Reshaping a nanobody against dynein light chain roadblock-type 2

A methionine on one of the target's helices is the landmark of this site, with side chains from the nanobody's CDR2 and CDR3 gathered around it. The target is dynein light chain roadblock-type 2 from Aphidini, and the binder is a 126-residue VHH. Every structure and binding outcome here is computed, not measured.

Target: MNDIHHEFEETVKRIQSHNGVDGVIVVNNNGDLITSTLDMRSSVNNAEMMSKLADNAKGFVRNLDPTNELTVLRMGSKRREVLVAPGKFHLNIFFRQIIF

Starting nanobody: QVQLQESGGGLVAAGGSLRLSCAASGNVLSIYTVGWYRQAPGKERELVASITLAGRTTYADSVKGRFTISRDNAKNTVYLAMASLKPEDTAVYYCAAKPIYRRGGRLYVSGRYDYWGQGTQVTVSS

A model of the two together, with the target as the first chain:
């Protein structure tokens, strides 16, 4: 059993079970927008910023272990959570409000 | 729909400069990427430079350091500043755009250049 894939699936299920997902952005590996549920200004700004963060996180994971790869970057704040999940040819960015 | 109109072409001596403009009209808020292509007689059209709505740029190796692409969203215009021009830069220059679509409440960016201008001639004399 691949524990990394199972952990990612369980993380996605947990997030989906706690409603509040209010935005999705998909970017290509160069950080260019592919699709988004947000407005154009938010989509462009977030795609650029999150792509830079994801590239840094990927580099950190590979530096620690060159045979490893980033599966998810999760950023929590007082009111919001952002998940960045690399795919084969793209990057998925999820926005969620934190609901009690 | 989007219409693109190039301007600023002409004849210039080697070592000189020109600034091309690409003015967009119509549904201009739907434009994500603008690219400049050029085509010399008997050659394939080649991408020279591109700029996205976020300001991310690309350049062909043959023009790096000499050409600068920029974007003025208030005027819906993209510029190509060409410096240190060489006879090999002689071509028809086209601007092209990749649009954003809205479908089913989502934005989608085209993977290809769907809109093209008519072209402007640039001639660099020896």
């Amino acid at each position: 059993m691949n524990d990394i894939h199972h952990e990612f699936e369980e993380t996605v299920k947990r997030i989906q079970s706690h409603n509040g997902v209010d935005g999705v952005i998909v970017v290509n590996n160069n950080g260019d927008l592919i699709t988004s549920t947000l407005d154009m200004r938010s989509s462009v700004n977030n795609a650029e910023m999150m792509s830079k963060l994801a590239d840094n996180a990927k580099g950190f994971v590979r530096n620690l272990d060159p045979t490893n790869e980033l599966t998810v970057l999760r950023m929590g704040s007082k009111r919001r959570e952002v998940l960045v999940a690399p795919g084969k040819f793209h990057l998925n960015i999820f926005f969620r409000q934190i609901i009690f | 729909q989007v219409q693109l109109q190039e301007s600023g072409g002409g004849l210039v001596a080697a070592g000189g400069s020109l600034r091309l403009s690409c003015a967009a009209s119509g549904n201009v808020l739907s434009i994500y990427t603008v690219g400049w292509y050029r085509q010399a007689p008997g050659k394939e059209r080649e991408l020279v430079a591109s700029i996205t709505l976020a300001g991310r740029t690309t350049y062909a190796d043959s023009v790096k350091g000499r050409f600068t692409i920029s974007r003025d969203n208030a005027k819906n215009t993209v510029y190509l500043a060409m410096a240190s021009l060489k006879p090999e830069d002689t071509a028809v220059y086209y601007c092209a755009a990749k649009p954003i679509y809205r479908r089913g409440g989502r934005l989608y960016v085209s993977g290809r250049y769907d809109y093209w201008g008519q072209g402007t001639q640039v001639t660099v004399s020896s």

Numbering is sequential along each chain, not an antibody scheme. The methionine is target M40, and binder L53, I100 and L107 rest against it. In CDR3, binder L107 and V109 make backbone hydrogen bonds along the target strand I34 to S36. Binder Y32 in CDR1 and R56 in CDR2 meet the target loop N30 to L33. Replacements always refer to the binder, and each round is made on the running best and compared with it.

Round 1 is G111P, at a CDR3 glycine with no steady target contact. The replacement is predicted to improve binding. The proline only grazes target M1, while binder R56 gains a salt bridge to target E48. Proline restricts the backbone far more than glycine, so it may steady the loop in a useful shape. G111P is carried forward.

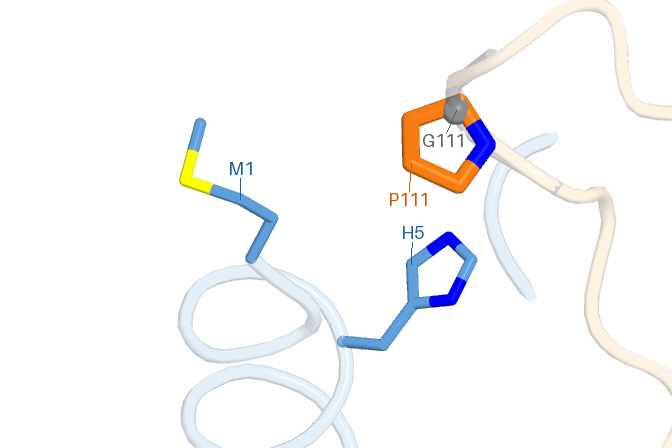
G111P near target M1 and H5, with the old binder laid onto the new pose, the old side chain in gray, the new in orange and target residues in blue. Here and below, any dashes link polar atoms that lie close in one sampled model; the text counts only contacts that most of the models share.

Round 2 is Y32F/Y101F. Binder Y32 lies against target L33 and hydrogen-bonds to its backbone, and Y101 in CDR3 hydrogen-bonds to target H5. The pair is expected to reduce affinity sharply and is dropped. F32 still rests on target D32 and L33, but both hydrogen bonds vanish, as do binder L53's contact with M40 and R56's bridge to E48. The missing hydroxyls are the likely cause, though their shares cannot be separated.

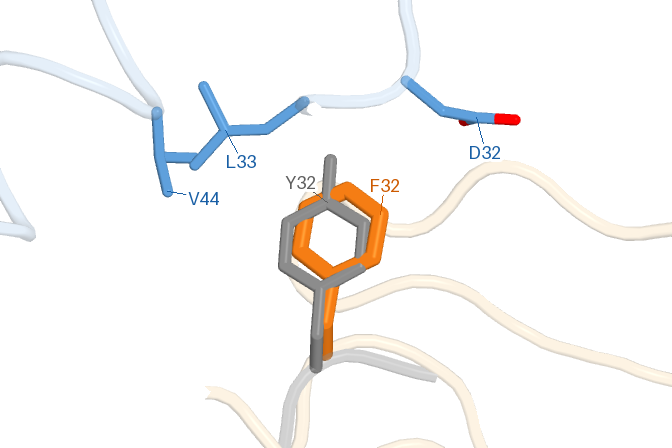
Y32F with target D32, L33 and V44.

Round 3 tries R106L/L107V in CDR3. R106 lies on target V12 and T37 and hydrogen-bonds to Q16, while L107 touches M40 and bonds through its backbone to T35 and S36. Predicted binding is about unchanged, so the running best stays. L106 meets target E9 and T37. V107 keeps the backbone bonds, but neither it nor binder L53 reaches M40. Either both replacements are tolerated or a gain offsets a loss.

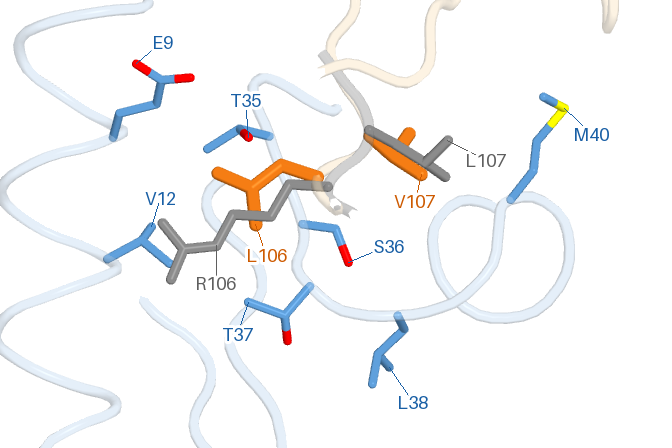
R106L/L107V with target E9, T35, S36, T37 and M40.

In round 4, Y108R/P111S changes a CDR3 tyrosine that covers target H5 and T35 and hydrogen-bonds to E9, along with the proline that grazes M1. This design is predicted to bind more weakly and is set aside. R108 only brushes target H5, I34 and T35, with no salt bridge to E9, and S111 has no steady contact. Losing the flat ring, the proline's stiffness or both could explain it.

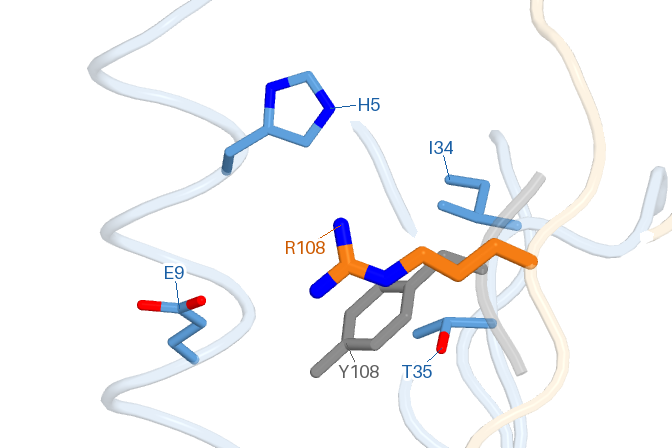
Y108R with target H5, E9, I34 and T35.

Round 5 makes R106I alone, replacing the arginine that reaches target V12, T37 and Q16. It is expected to enhance affinity and joins the running best. I106 settles against target E9, and binder V109 gains side-chain contact with I34. Isoleucine branches at its beta carbon and favors an extended backbone, which may suit a residue just ahead of the strand pairing. The arginine's hydrogen bond appears dispensable.

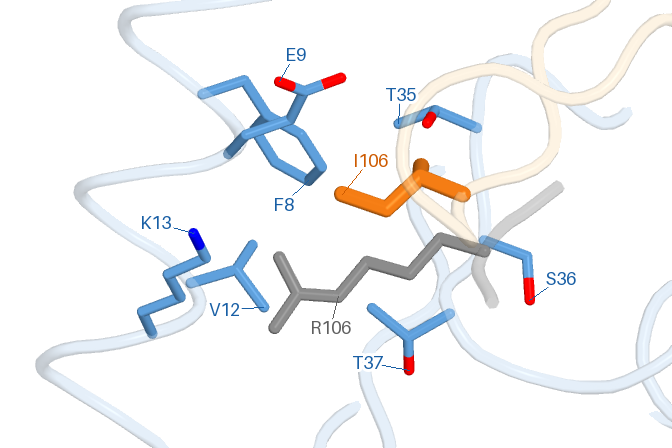
R106I with target E9, V12, K13 and T37.

Round 6 is L53I, at the CDR2 leucine resting on target M40 and V44. Predicted affinity holds about level, and the leucine is retained. I53 touches only V44, and binder L107 and V109 lose contact with target D39 and I34, respectively. The position seems to tolerate a change in hydrophobic shape.

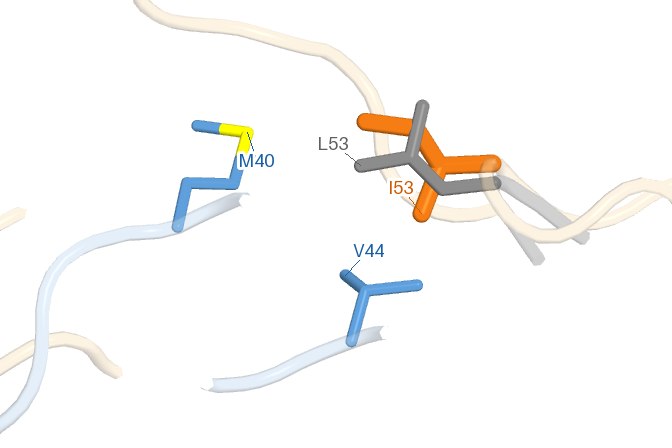
L53I with target M40 and V44.

Round 7, Y101P, replaces the tyrosine that hydrogen-bonds to target H5. It is predicted to impair binding severely and is discarded. P101 has no steady contact, binder Y32 slips off target D32, and R56 loses E48. Both replacements tried at 101 remove the bond to H5, which suggests that it matters, although proline could also distort CDR3.

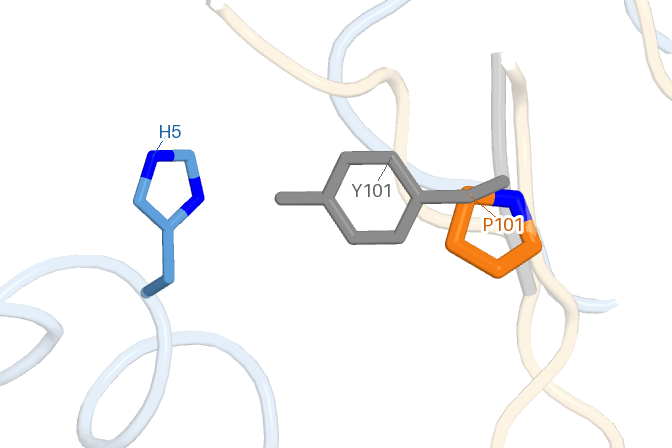
Y101P with target H5.

Round 8 combines Y32F/R56H. Binder Y32 holds target D32 and L33, while R56 bonds to the N30 backbone, lies along G31 and forms salt bridges with D32 and E48. The combination is predicted to bind far more weakly, and neither replacement is kept. F32 has no steady contact, and H56 merely grazes target D32. Histidine is shorter and mostly uncharged, so it probably cannot span the acids, but the lost tyrosine hydroxyl may contribute too.

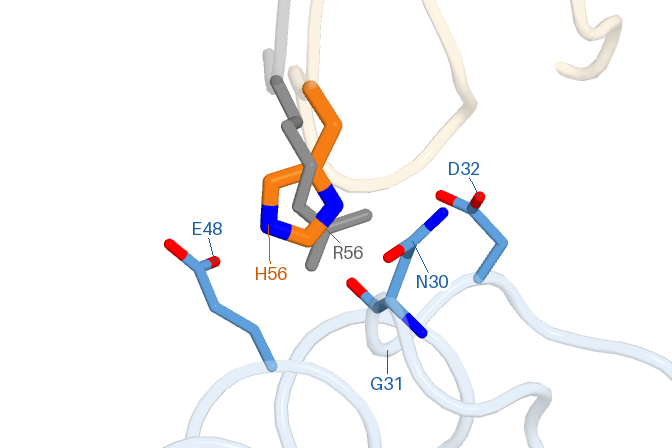
R56H with target N30, G31, D32 and E48.

Round 9 brings T52V/G104A. Binder T52 in CDR2 lightly touches target D32, and G104 in CDR3 lightly touches E9. Together they are predicted to improve binding, and both enter the running best. V52 brushes target D32 and E48, and A104 brushes E9 and K13, while binder L107 loses D39 and V109 loses side-chain contact with I34. These contacts do not explain the gain. Better-ordered loops are possible, but neither replacement can be credited alone.

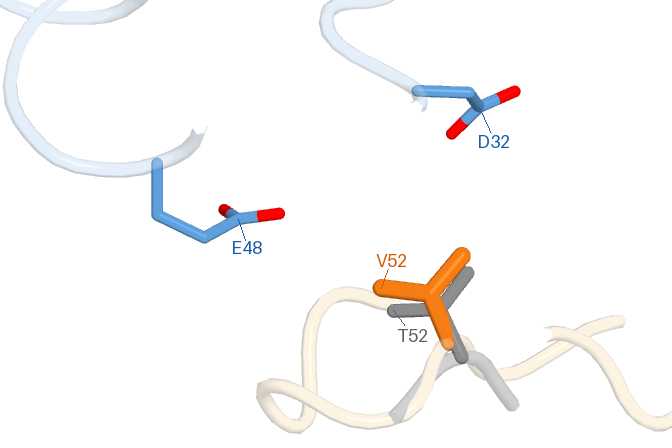
T52V with target D32 and E48.

Round 10 is V109L. The valine sits against target L33 and pairs backbone to backbone with I34. This replacement is expected to reduce affinity greatly, so valine stays. L109 keeps the backbone bond and touches both L33 and I34, and binder Y32 gains target V44. The added contacts give no hint of the penalty. Perhaps valine's compact, beta-branched shape suits the paired strand better.

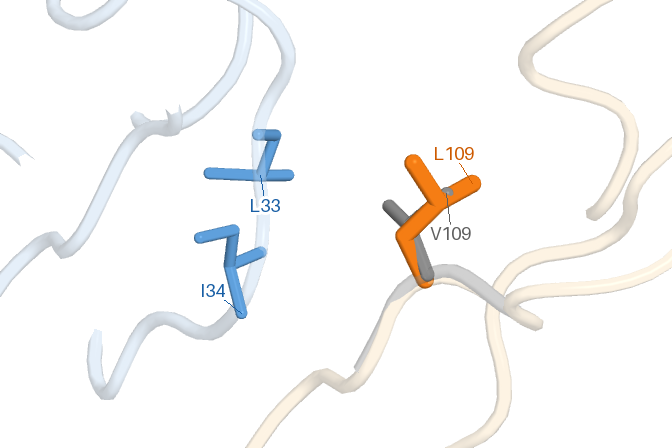
V109L with target L33 and I34.

Round 11 tests I100F, at the CDR3 isoleucine touching target M40. No real change in binding is predicted, and it is not adopted. F100 spreads over target L33, M40 and V44, and binder Y32 also reaches V44. This hydrophobic patch seems to have room for a ring without rewarding it.

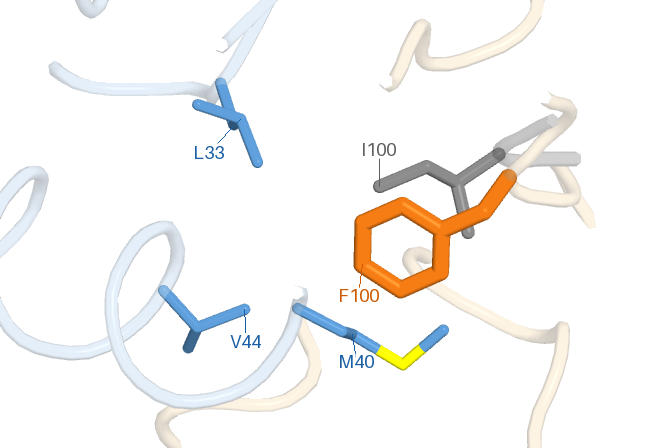
I100F with target L33, M40 and V44.

Round 12, A54K, changes a CDR2 alanine that rests against target E48. The variant is predicted to bind more weakly and is left behind. K54 lies on target V44 and E48, hydrogen-bonds to N45 and forms a salt bridge with E48, but binder R56 loses its own bridge to that glutamate. The lysine plausibly displaces a better-placed arginine.

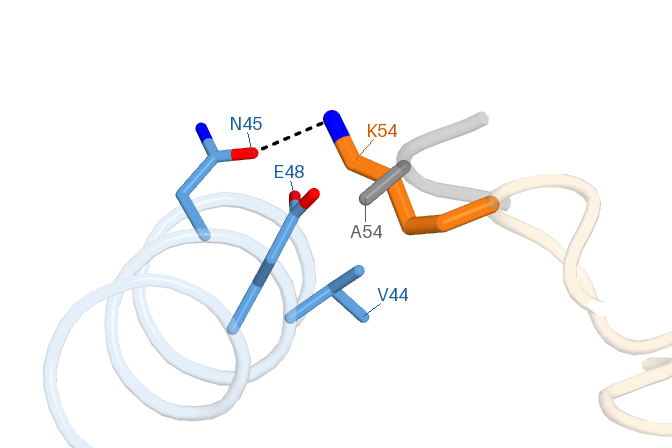
A54K with target V44, N45 and E48.

Round 13 pairs L53I/Y108S. Binder L53 contacts target M40 and V44, and Y108 covers H5, E9 and T35 with a hydrogen bond to E9. The pair is predicted to impair binding and is not kept. I53 again touches only V44, and S108 is left with a hydrogen bond to T35. Since L53I was neutral on an earlier background, the serine is the likelier cause. Like arginine, it seems unable to reproduce the ring's broad contact.

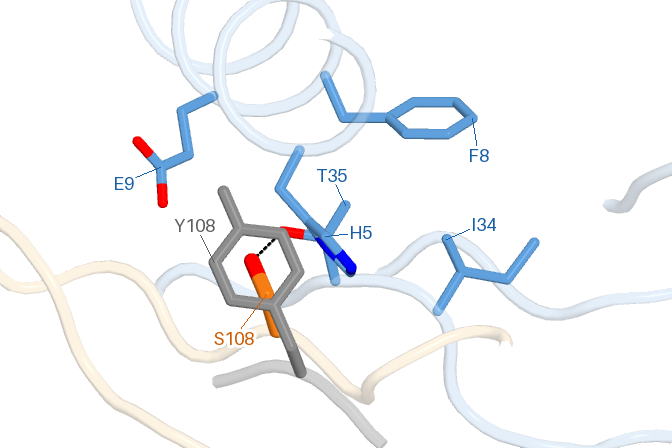
Y108S with target H5, E9 and T35.

Round 14 is L107K/R112N, both in CDR3. L107 contacts target M40 and bonds through its backbone to T35 and S36, while R112 only skims M1. A large reduction in affinity is expected, and the running best stands. K107 keeps S36 and M40 and adds contact and a backbone-directed hydrogen bond with target L38, but loses T35. N112 has no steady contact. Binder Y32 loses target D32, and both A54 and R56 lose E48. A charge beside M40 may shift the whole pose, though R112N could share the blame.

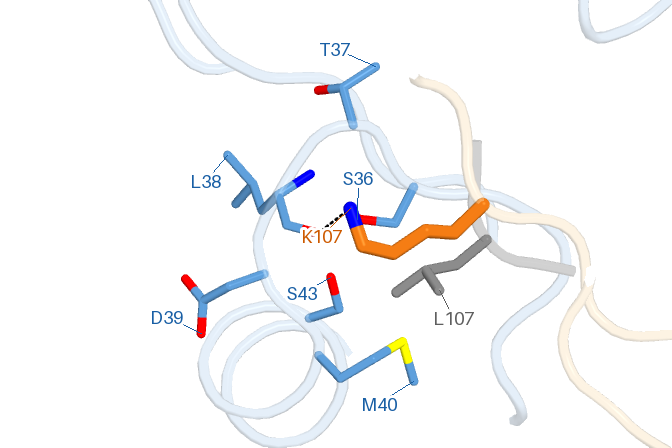
L107K with target S36, L38, D39 and M40.

Round 15 makes R112L, at the same arginine skimming target M1. Predicted binding is essentially the same, and arginine remains. L112 has no steady contact, so the touch on M1 seems to matter little. This points, without proof, toward L107K as the main problem in round 14.

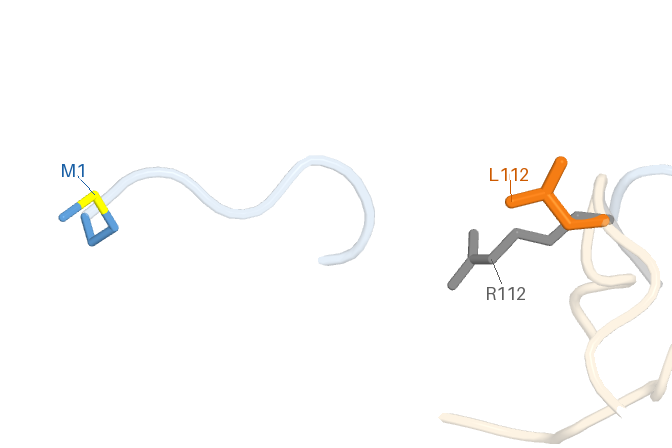
R112L with target M1.

Round 16 is R56Y. The arginine bonds to the backbone of target N30 and G31 and forms salt bridges with D32 and E48. The replacement is predicted to impair binding heavily and is rejected. Y56 lies on target G31, E48 and K52 but makes none of those polar bonds, and binder A54 loses E48. Binder A104, Y108 and V109 pick up target E9, F8 and I34, respectively, without compensating. As the histidine suggested, this acidic spot appears to need a long, positive hydrogen-bond donor.

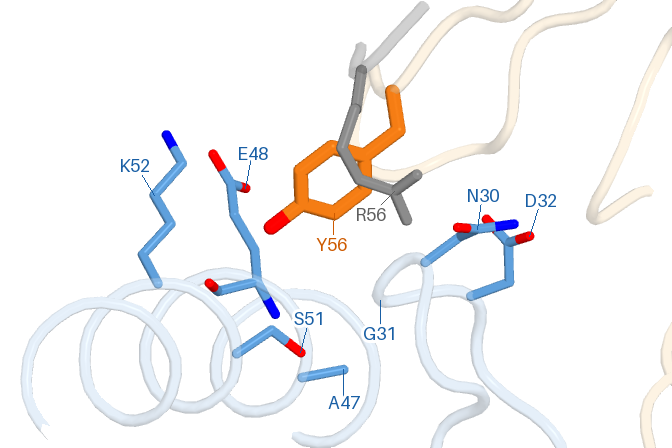
R56Y with target N30, G31, D32, E48 and K52.

Round 17 tries I100L, at the isoleucine on target M40. Affinity is expected to stay about where it is, so isoleucine is kept. L100 makes the same contact. Along with the phenylalanine result, this suggests that the exact hydrophobic shape matters little here.

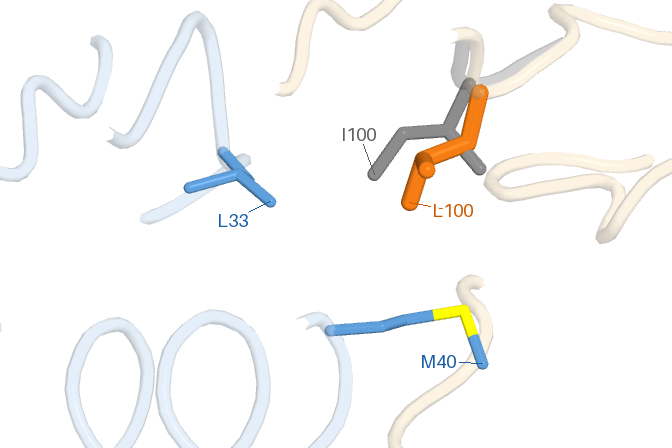
I100L with target L33 and M40.

Round 18 combines A54K/I106L, where A54 touches target E48 and I106 touches E9. It is predicted to bind more weakly and is not carried forward. K54 contacts target V44 and E48 and hydrogen-bonds to N45, while L106 meets E9 and T37. Binder R56, A104 and Y108 gain contacts with target N30, E9 and H5, respectively, but R56 again loses its bridge to E48. A54K alone is already unfavorable, so the leucine's own effect is unclear.

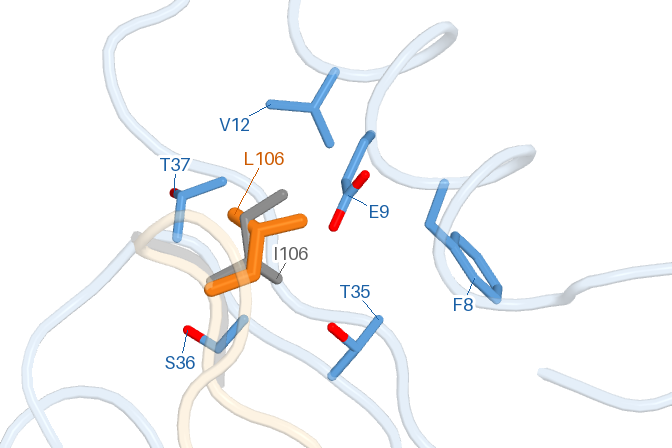
I106L with target E9, V12 and T37.

The overall best is the round 9 design, T52V/G104A/R106I/G111P. It is predicted to bind much more tightly than the starting nanobody, with a confidently modelled interface.

Final nanobody: QVQLQESGGGLVAAGGSLRLSCAASGNVLSIYTVGWYRQAPGKERELVASIVLAGRTTYADSVKGRFTISRDNAKNTVYLAMASLKPEDTAVYYCAAKPIYRRAGILYVSPRYDYWGQGTQVTVSS

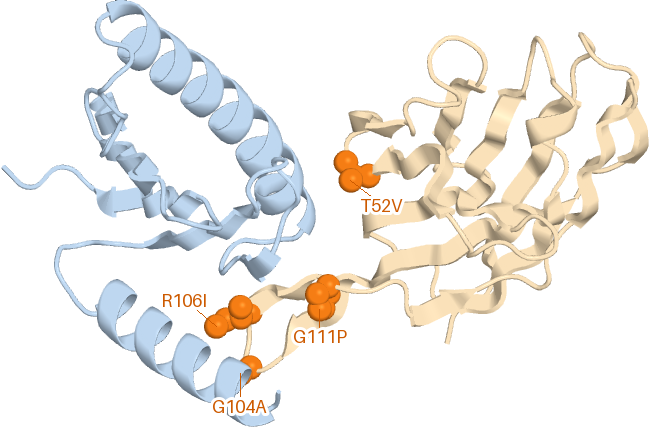
The whole final complex, with the target pale blue, the binder pale orange and side chains that differ from the start as orange spheres.

For this target, the predictions favor a CDR3 that pairs its backbone with the target's I34 to S36 strand, with valine at binder 109, a nonpolar residue at 107 and isoleucine at 106. They favor arginine at binder 56 between target D32 and E48, with a small neighbor at 54. Tyrosines are preferred at binder 101 and 108, facing target H5 and E9, and probably at 32 for the L33 backbone, though that position is never changed alone. Binder 53 and 100 accept the hydrophobic alternatives tried around target M40. Proline at 111 and the pairing of valine at 52 with alanine at 104 are favored despite little direct contact.

The predictions argue against leucine at 109, lysine at 54 and probably at 107, and replacing those tyrosines. They are most consistent about binder R56, since every variant that loses its bridge to target E48 is predicted to bind more weakly, whatever contacts it gains elsewhere.